Student: The target is a bacterial PqqD family protein, with this sequence: MKPETRLGPNTADVAAKVIDGEAIIMNLANGLYFSMDEVGSAVWEMVEAGFSLGEMSDRLQARYDADRETIAGDVNRIAQQLLDEGLVVETEADAPLNDGPGGDGGGGSYAAPTLNRYDDMADLLALDPPMPGLGALPE

The binder is a nanobody, numbered sequentially along its chain, and starts as: QVQLVESGGGLVQAGDSLRLSCAASGRSSYLLYMGWFRQAPGKERERVASIDLLEVIIDYADSVKGRFTISRDNAKRTLYLQMNTLKPEDTAVYYCAALSMSRDPYWGQGTQVTVSS

This is the structural model for those sequences.
Amino acid sequence: MKPETRLGPNTADVAAKVIDGEAIIMNLANGLYFSMDEVGSAVWEMVEAGFSLGEMSDRLQARYDADRETIAGDVNRIAQQLLDEGLVVETEADAPLNDGPGGDGGGGSYAAPTLNRYDDMADLLALDPPMPGLGALPE
Amino acid sequence: QVQLVESGGGLVQAGDSLRLSCAASGRSSYLLYMGWFRQAPGKERERVASIDLLEVIIDYADSVKGRFTISRDNAKRTLYLQMNTLKPEDTAVYYCAALSMSRDPYWGQGTQVTVSS
Repeated sequence: MKPETRLGPNTADVAAKVIDGEAIIMNLANGLYFSMDEVGSAVWEMVEAGFSLGEMSDRLQARYDADRETIAGDVNRIAQQLLDEGLVVETEADAPLNDGPGGDGGGGSYAAPTLNRYDDMADLLALDPPMPGLGALPE
Repeated sequence: QVQLVESGGGLVQAGDSLRLSCAASGRSSYLLYMGWFRQAPGKERERVASIDLLEVIIDYADSVKGRFTISRDNAKRTLYLQMNTLKPEDTAVYYCAALSMSRDPYWGQGTQVTVSS
């Protein structure tokens, strides 16, 4: 994707919240849950604010101690993953909707963002829950 | 890990209301699904209601629809069940249950609800 590409949440089919620096996202069309931690949750907030991929990379570089090329590659990768899961759509906006999350921490330790995928948990609730002491749901 | 503690059970008359609470404590990952289950003497445990972390998927057993309302307060890590128009057949031990983001299940000890006619 190009640096000037802008993405927005797929609001027709997505519910999401950012809780304690983690983005929790549900694709309503298929019932799948996703999460992203620290850097990924900042990307999600910038997606909500309508930033371009290039603007996201600038904001992350100002906030974290990683080089621009590494950050831009990770932003491109995570943005493509969000598109592939139907969580975002490409928009035609010319500018951000708002100022987005703060970017001025400076020098923070960088970790590449990951999109964690979880099976449809409604199917798991249709199984007999484990009795106390069993630990895990049946697989 | 997570501990679930129910409260709010008791003895009431048919037609009364009760509100159950379930507090989650301990070091936590987020609880993706939470729910209420009940077990009457000599019967199998049944799901009463469930609610997801985003409060988008909310489900009820047919026997309680229109009478019971599940809710959660994520800031307080607390699950609620508002039980209106209680009937003797609602008499059971009510259990809070949860699934974490990593699919770890948790169960409370249960709270007794007794509805006399």

How does it sit?

Tutor: CDR2 lies against the target's strands, around Lys17, Ile24, Met26 and Tyr33. CDR1 reaches the target's Ile19 and Glu22 and, along with CDR3, the helix carrying Met121, Leu124 and Leu125. All structures and binding changes here are computed, and none is confirmed by measurement.

Student: The binder's Ile57, in CDR2, rests on the target's Met26. Is p.Ile57Gly neutral for binding?

Tutor: No, it is predicted to be detrimental. Glycine makes no steady contact, probably because no side chain remains to cover the methionine.

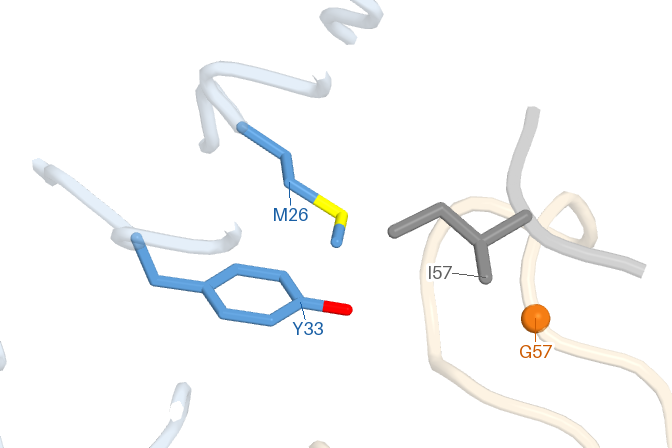
The p.Ile57Gly site near target Met26 and Tyr33, with the old side chain gray, the new one orange and target residues blue. Throughout, dashed lines are the polar contacts of just the one model drawn; the discussion ignores those that don't recur across predictions.

Student: Arg103, in the binder's CDR3, lies against target Met121 and Leu124. How does p.Arg103Ser compare with the parent sequence?

Tutor: It is predicted to bind worse. Serine only grazes those residues, and the pose shifts. Arginine's long hydrocarbon stem may suit this greasy helix better than a short polar group.

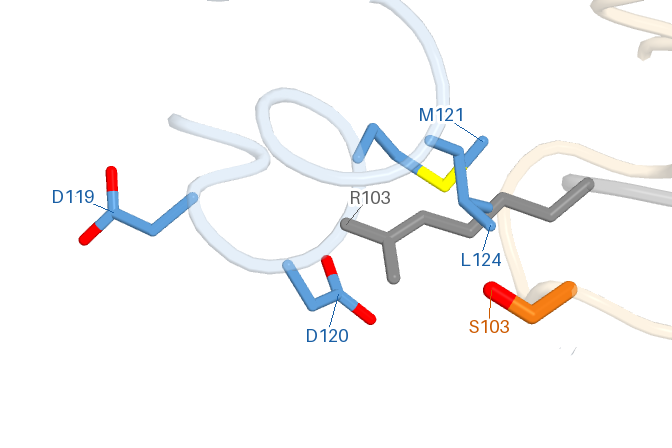
The p.Arg103Ser site with target Asp119, Asp120, Met121 and Leu124.

Student: How does p.Arg103Asn, replacing that same arginine, alter the interaction?

Tutor: The modelled interaction is diminished. Asparagine just brushes Met121, and the binder's Leu54 loses target Ala16 and Lys17. Again, a short polar side chain seems a poor substitute.

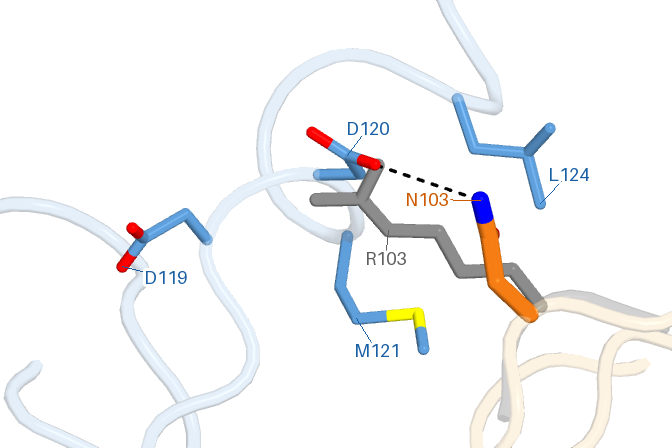
The p.Arg103Asn site with target Asp119, Asp120, Met121 and Leu124.

Student: The binder's Tyr30, in CDR1, touches target Ile19 and Glu22 and hydrogen-bonds to Ile19's backbone. Your call on p.Tyr30Ile: keep, cut or indifferent?

Tutor: Keep; predicted binding improves, so this becomes the parent sequence. Isoleucine only skims Ile19, Glu22 and Ile24, while the binder's framework Phe37 gains target Asp128. The local contacts don't explain the gain.

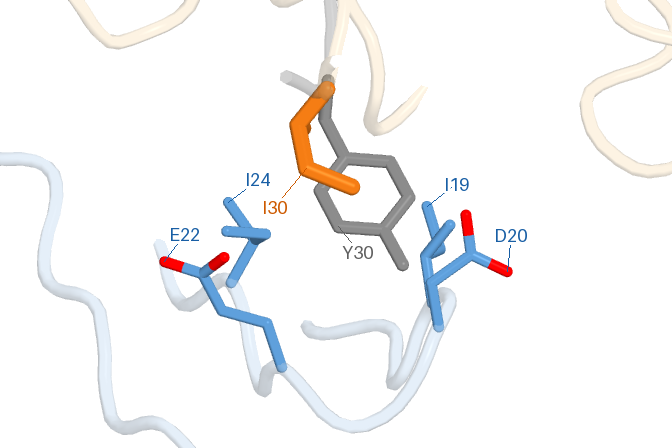
The p.Tyr30Ile site with target Ile19, Asp20, Glu22 and Ile24.

Student: The binder's Glu55 forms a salt bridge with target Lys17, Ile57 covers Met26, and Pro105, in CDR3, meets Pro130. Is p.Glu55Tyr + p.Ile57Phe + p.Pro105Met neutral?

Tutor: No, the prediction is detrimental. Tyrosine hardly reaches Lys17, phenylalanine still covers Met26, and methionine finds no steady partner. Binder Phe37 also loses Asp128. The missing charge pair could matter, but no single edit can be blamed.

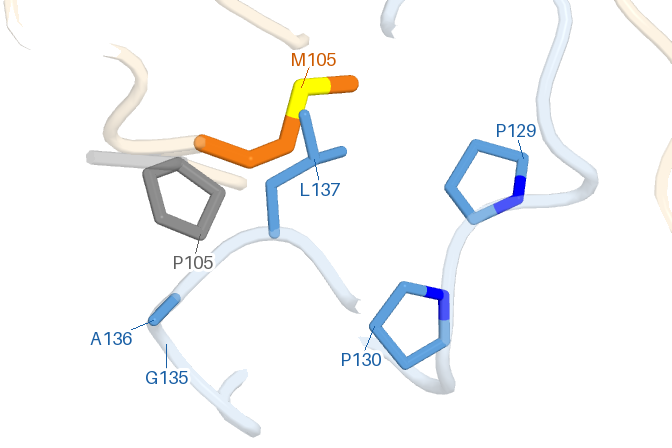
The p.Pro105Met site with target Pro129, Pro130 and Leu137.

Student: Ser28, in the binder's CDR1, is only faintly in contact with target Asp20. How does p.Ser28Ile compare with the parent sequence?

Tutor: It is expected to bind better and is carried forward. Isoleucine has no steady contact, but the pose shifts, and binder Phe37 trades target Asp128 and Pro129 for Met131. The benefit may therefore be indirect.

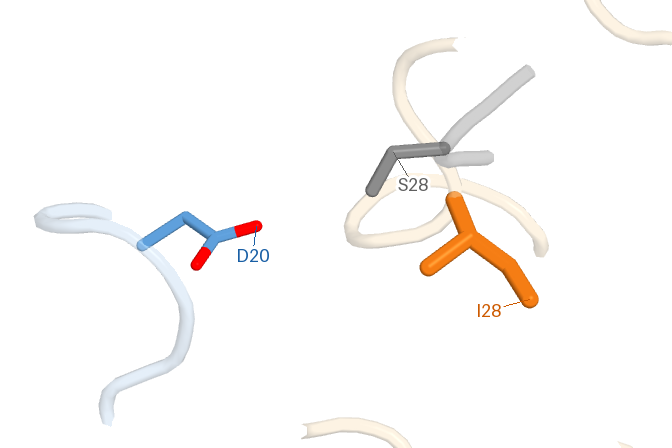
The p.Ser28Ile site with target Asp20.

Student: The binder's Arg103 still lies on target Met121 and Leu124. What does p.Arg103Gly do to the interaction?

Tutor: It leaves the predicted interaction about the same, so arginine stays. Glycine scarcely touches Met121, but binder Phe37 gains target Pro129 and framework Trp107 gains Met131, perhaps offsetting the loss.

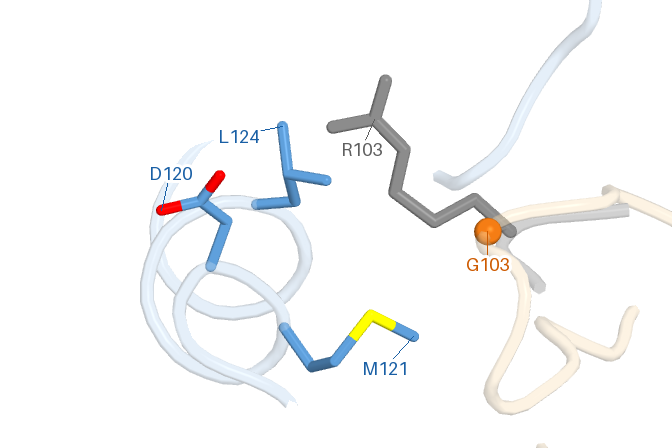
The p.Arg103Gly site with target Asp120, Met121 and Leu124.

Student: The binder's Leu54, in CDR2, nestles among target Ala15, Ala16, Lys17, Ile24, Ile25, Met26 and Tyr33. Keep, cut or indifferent on p.Leu54Lys?

Tutor: Cut; predicted binding is far worse. No reliable pose emerges, so the new contacts are unknown. Burying a positive charge in a largely hydrophobic patch, beside Lys17, is probably costly.

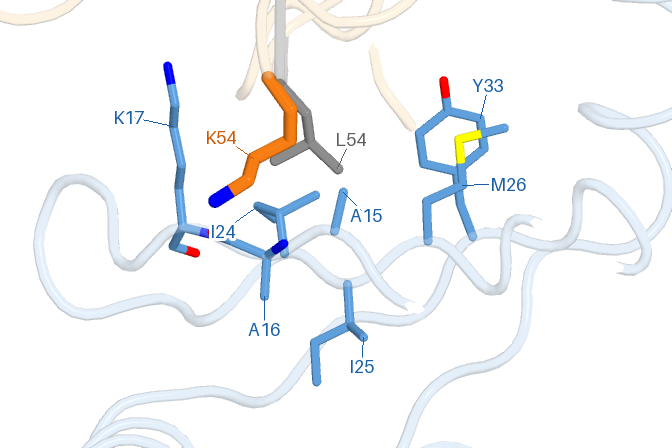
The p.Leu54Lys variant laid onto the earlier design's pose, with target Ala15, Lys17, Ile24, Met26 and Tyr33.

Student: Leu99, in the binder's CDR3, touches target Met131. Is p.Leu99Trp neutral?

Tutor: No, it is predicted to be strongly detrimental. Tryptophan meets Pro132 instead. CDR1 gains contacts, but binder Ile57, Met101 and Arg103 lose target Met26, Ile24 and Met121, respectively. The rigid, bulky ring may pry the binder out of position.

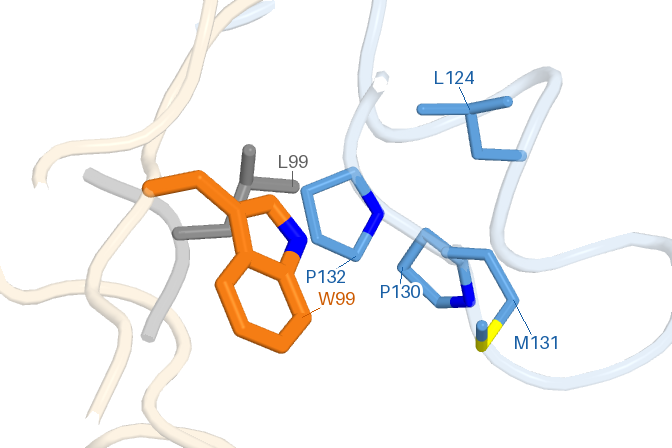
The p.Leu99Trp site with target Leu124, Pro130, Met131 and Pro132.

Student: The binder's Ile30 grazes target Glu22, Leu99 touches Met131, and Met101, in CDR3, lies on Ile24 and Tyr118. How does p.Ile30His + p.Leu99Arg + p.Met101Phe compare with the parent sequence?

Tutor: It is predicted to bind better, and all three edits are carried forward. Histidine hydrogen-bonds to Glu22, arginine lies along Leu124, Pro129 and Pro130, and phenylalanine meets target Tyr33 and Tyr118. Binder Trp107 also gains a hydrogen bond to Pro130's backbone. Aromatic packing and arginine's flexible reach are plausible contributors, but the credit can't be divided.

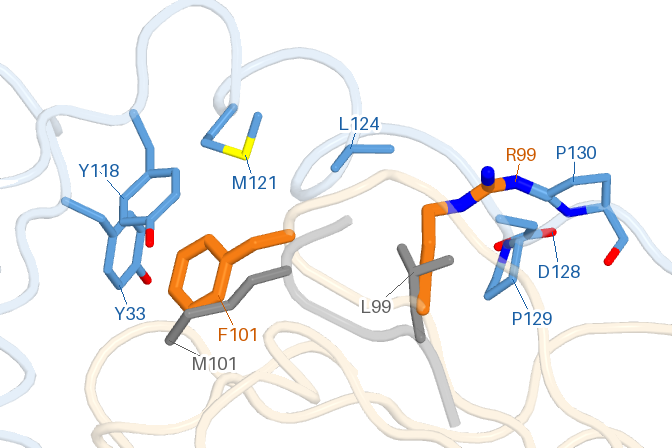
The p.Leu99Arg and p.Met101Phe sites with target Tyr33, Tyr118, Leu124, Pro129 and Pro130.

Student: Asp52, in the binder's CDR2, hydrogen-bonds to the target's Tyr33. How does p.Asp52Tyr alter the interaction?

Tutor: The computed interaction is greatly diminished. The hydrogen bond goes, the new ring meets target Pro130, and the pose shifts, separating binder Leu53 from Ile19 and binder Tyr33 from Leu125. This site seems to need a small hydrogen-bond acceptor.

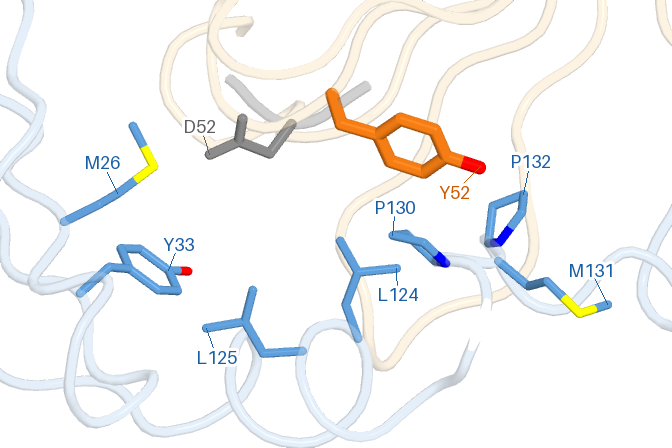
The p.Asp52Tyr site with target Met26, Tyr33, Leu125 and Pro130.

Student: The binder's Pro105 rests on target Pro130. What's your call on p.Pro105Thr?

Tutor: Indifferent; predicted binding is about flat, and proline stays. Threonine has no steady contact and binder Trp107 loses its hydrogen bond to Pro130, while Ile57 gains target Leu125. The proline contact appears dispensable here.

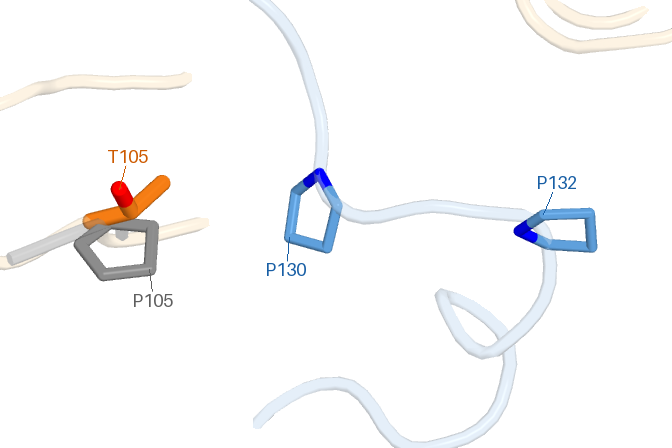
The p.Pro105Thr site with target Pro130 and Pro132.

Student: The binder's Arg103 now touches target Leu124 and hydrogen-bonds to Asp120's backbone. Is p.Arg103Gly neutral in this parent sequence?

Tutor: No, it is predicted to be beneficial, and it is kept. Glycine only brushes Leu124, but binder Tyr33 hydrogen-bonds to target Leu127's backbone, and framework Arg47 to the backbones of Leu125 and Leu127. Glycine's flexibility may let the binder settle in a way serine and asparagine don't, although those sat in an earlier parent sequence. Its own earlier neutral result suggests that the surrounding residues matter.

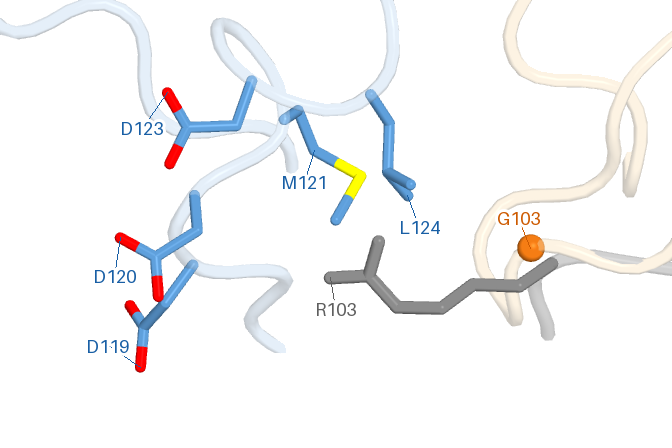
The p.Arg103Gly site with target Asp120, Met121, Asp123 and Leu124.

Student: Leu53, in the binder's CDR2, sits against target Ile19 and Ile24. How does p.Leu53Asp compare with the parent sequence?

Tutor: It is expected to bind worse. Aspartate makes only glancing contact with Lys17 and Ile24, and binder Ile28 and Ser29 lose Ile19. A carboxylate probably makes a poor cover for the isoleucines.

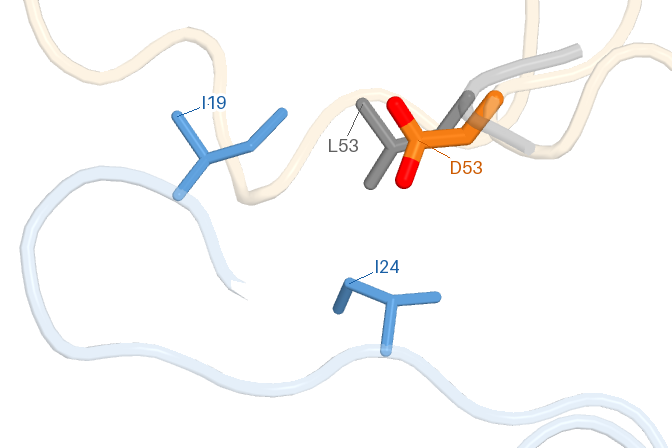
The p.Leu53Asp site with target Ile19 and Ile24.

Student: And how does p.Leu53Ile, replacing the same leucine, alter the interaction?

Tutor: The predicted interaction is enhanced, so isoleucine is kept. It still covers Ile19 and Ile24, and binder Glu55 gains packing against target Lys17. The site stays hydrophobic, and the different branching may fit more snugly.

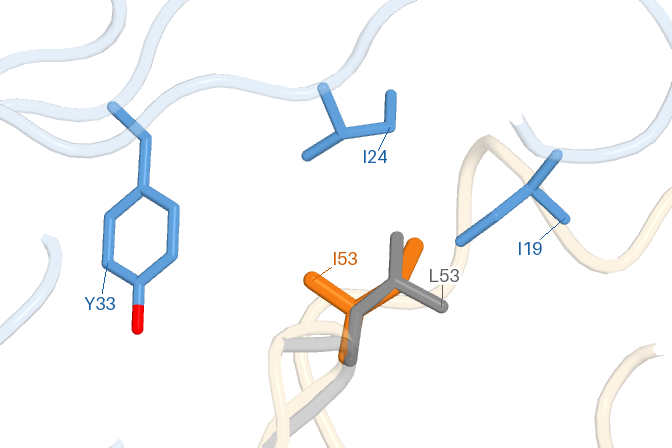
The p.Leu53Ile site with target Ile19, Ile24 and Tyr33.

Student: Which design is best overall?

Tutor: That last variant, which carries p.Ser28Ile + p.Tyr30His + p.Leu53Ile + p.Leu99Arg + p.Met101Phe + p.Arg103Gly. It is predicted to bind far better than the start, with a confidently modelled interface. Its sequence is: QVQLVESGGGLVQAGDSLRLSCAASGRISHLLYMGWFRQAPGKERERVASIDILEVIIDYADSVKGRFTISRDNAKRTLYLQMNTLKPEDTAVYYCAARSFSGDPYWGQGTQVTVSS

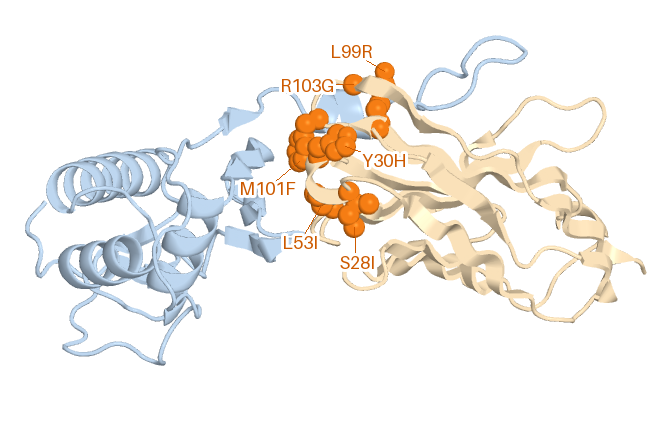
The final complex, with the target pale blue, the binder pale orange and side chains that differ from the start as orange spheres.

Student: So what does this target want from a binder?

Tutor: The predictions favor a hydrophobic CDR2 on the target's strands: Ile53 on Ile19 and Ile24, Leu54 in the patch around Ile24 and Met26, and Ile57 on Met26. Beside these, they favor Asp52 hydrogen-bonding to the target's Tyr33 and, less certainly, Glu55 pairing with Lys17.

In CDR3, they favor Arg99 along target Leu124 and Pro129 and an aromatic Phe101 against its tyrosines, though these are supported only as a group with His30. With those present, glycine is favored at 103. The binder's framework Phe37, Arg47 and Trp107 hold the target's stretch from Leu125 to Pro132, while CDR1, including Ile28, covers Ile19 and Glu22.

They disfavor aspartate at binder position 53, lysine at 54, large rings at 52 or 99, glycine at 57, and serine or asparagine at 103.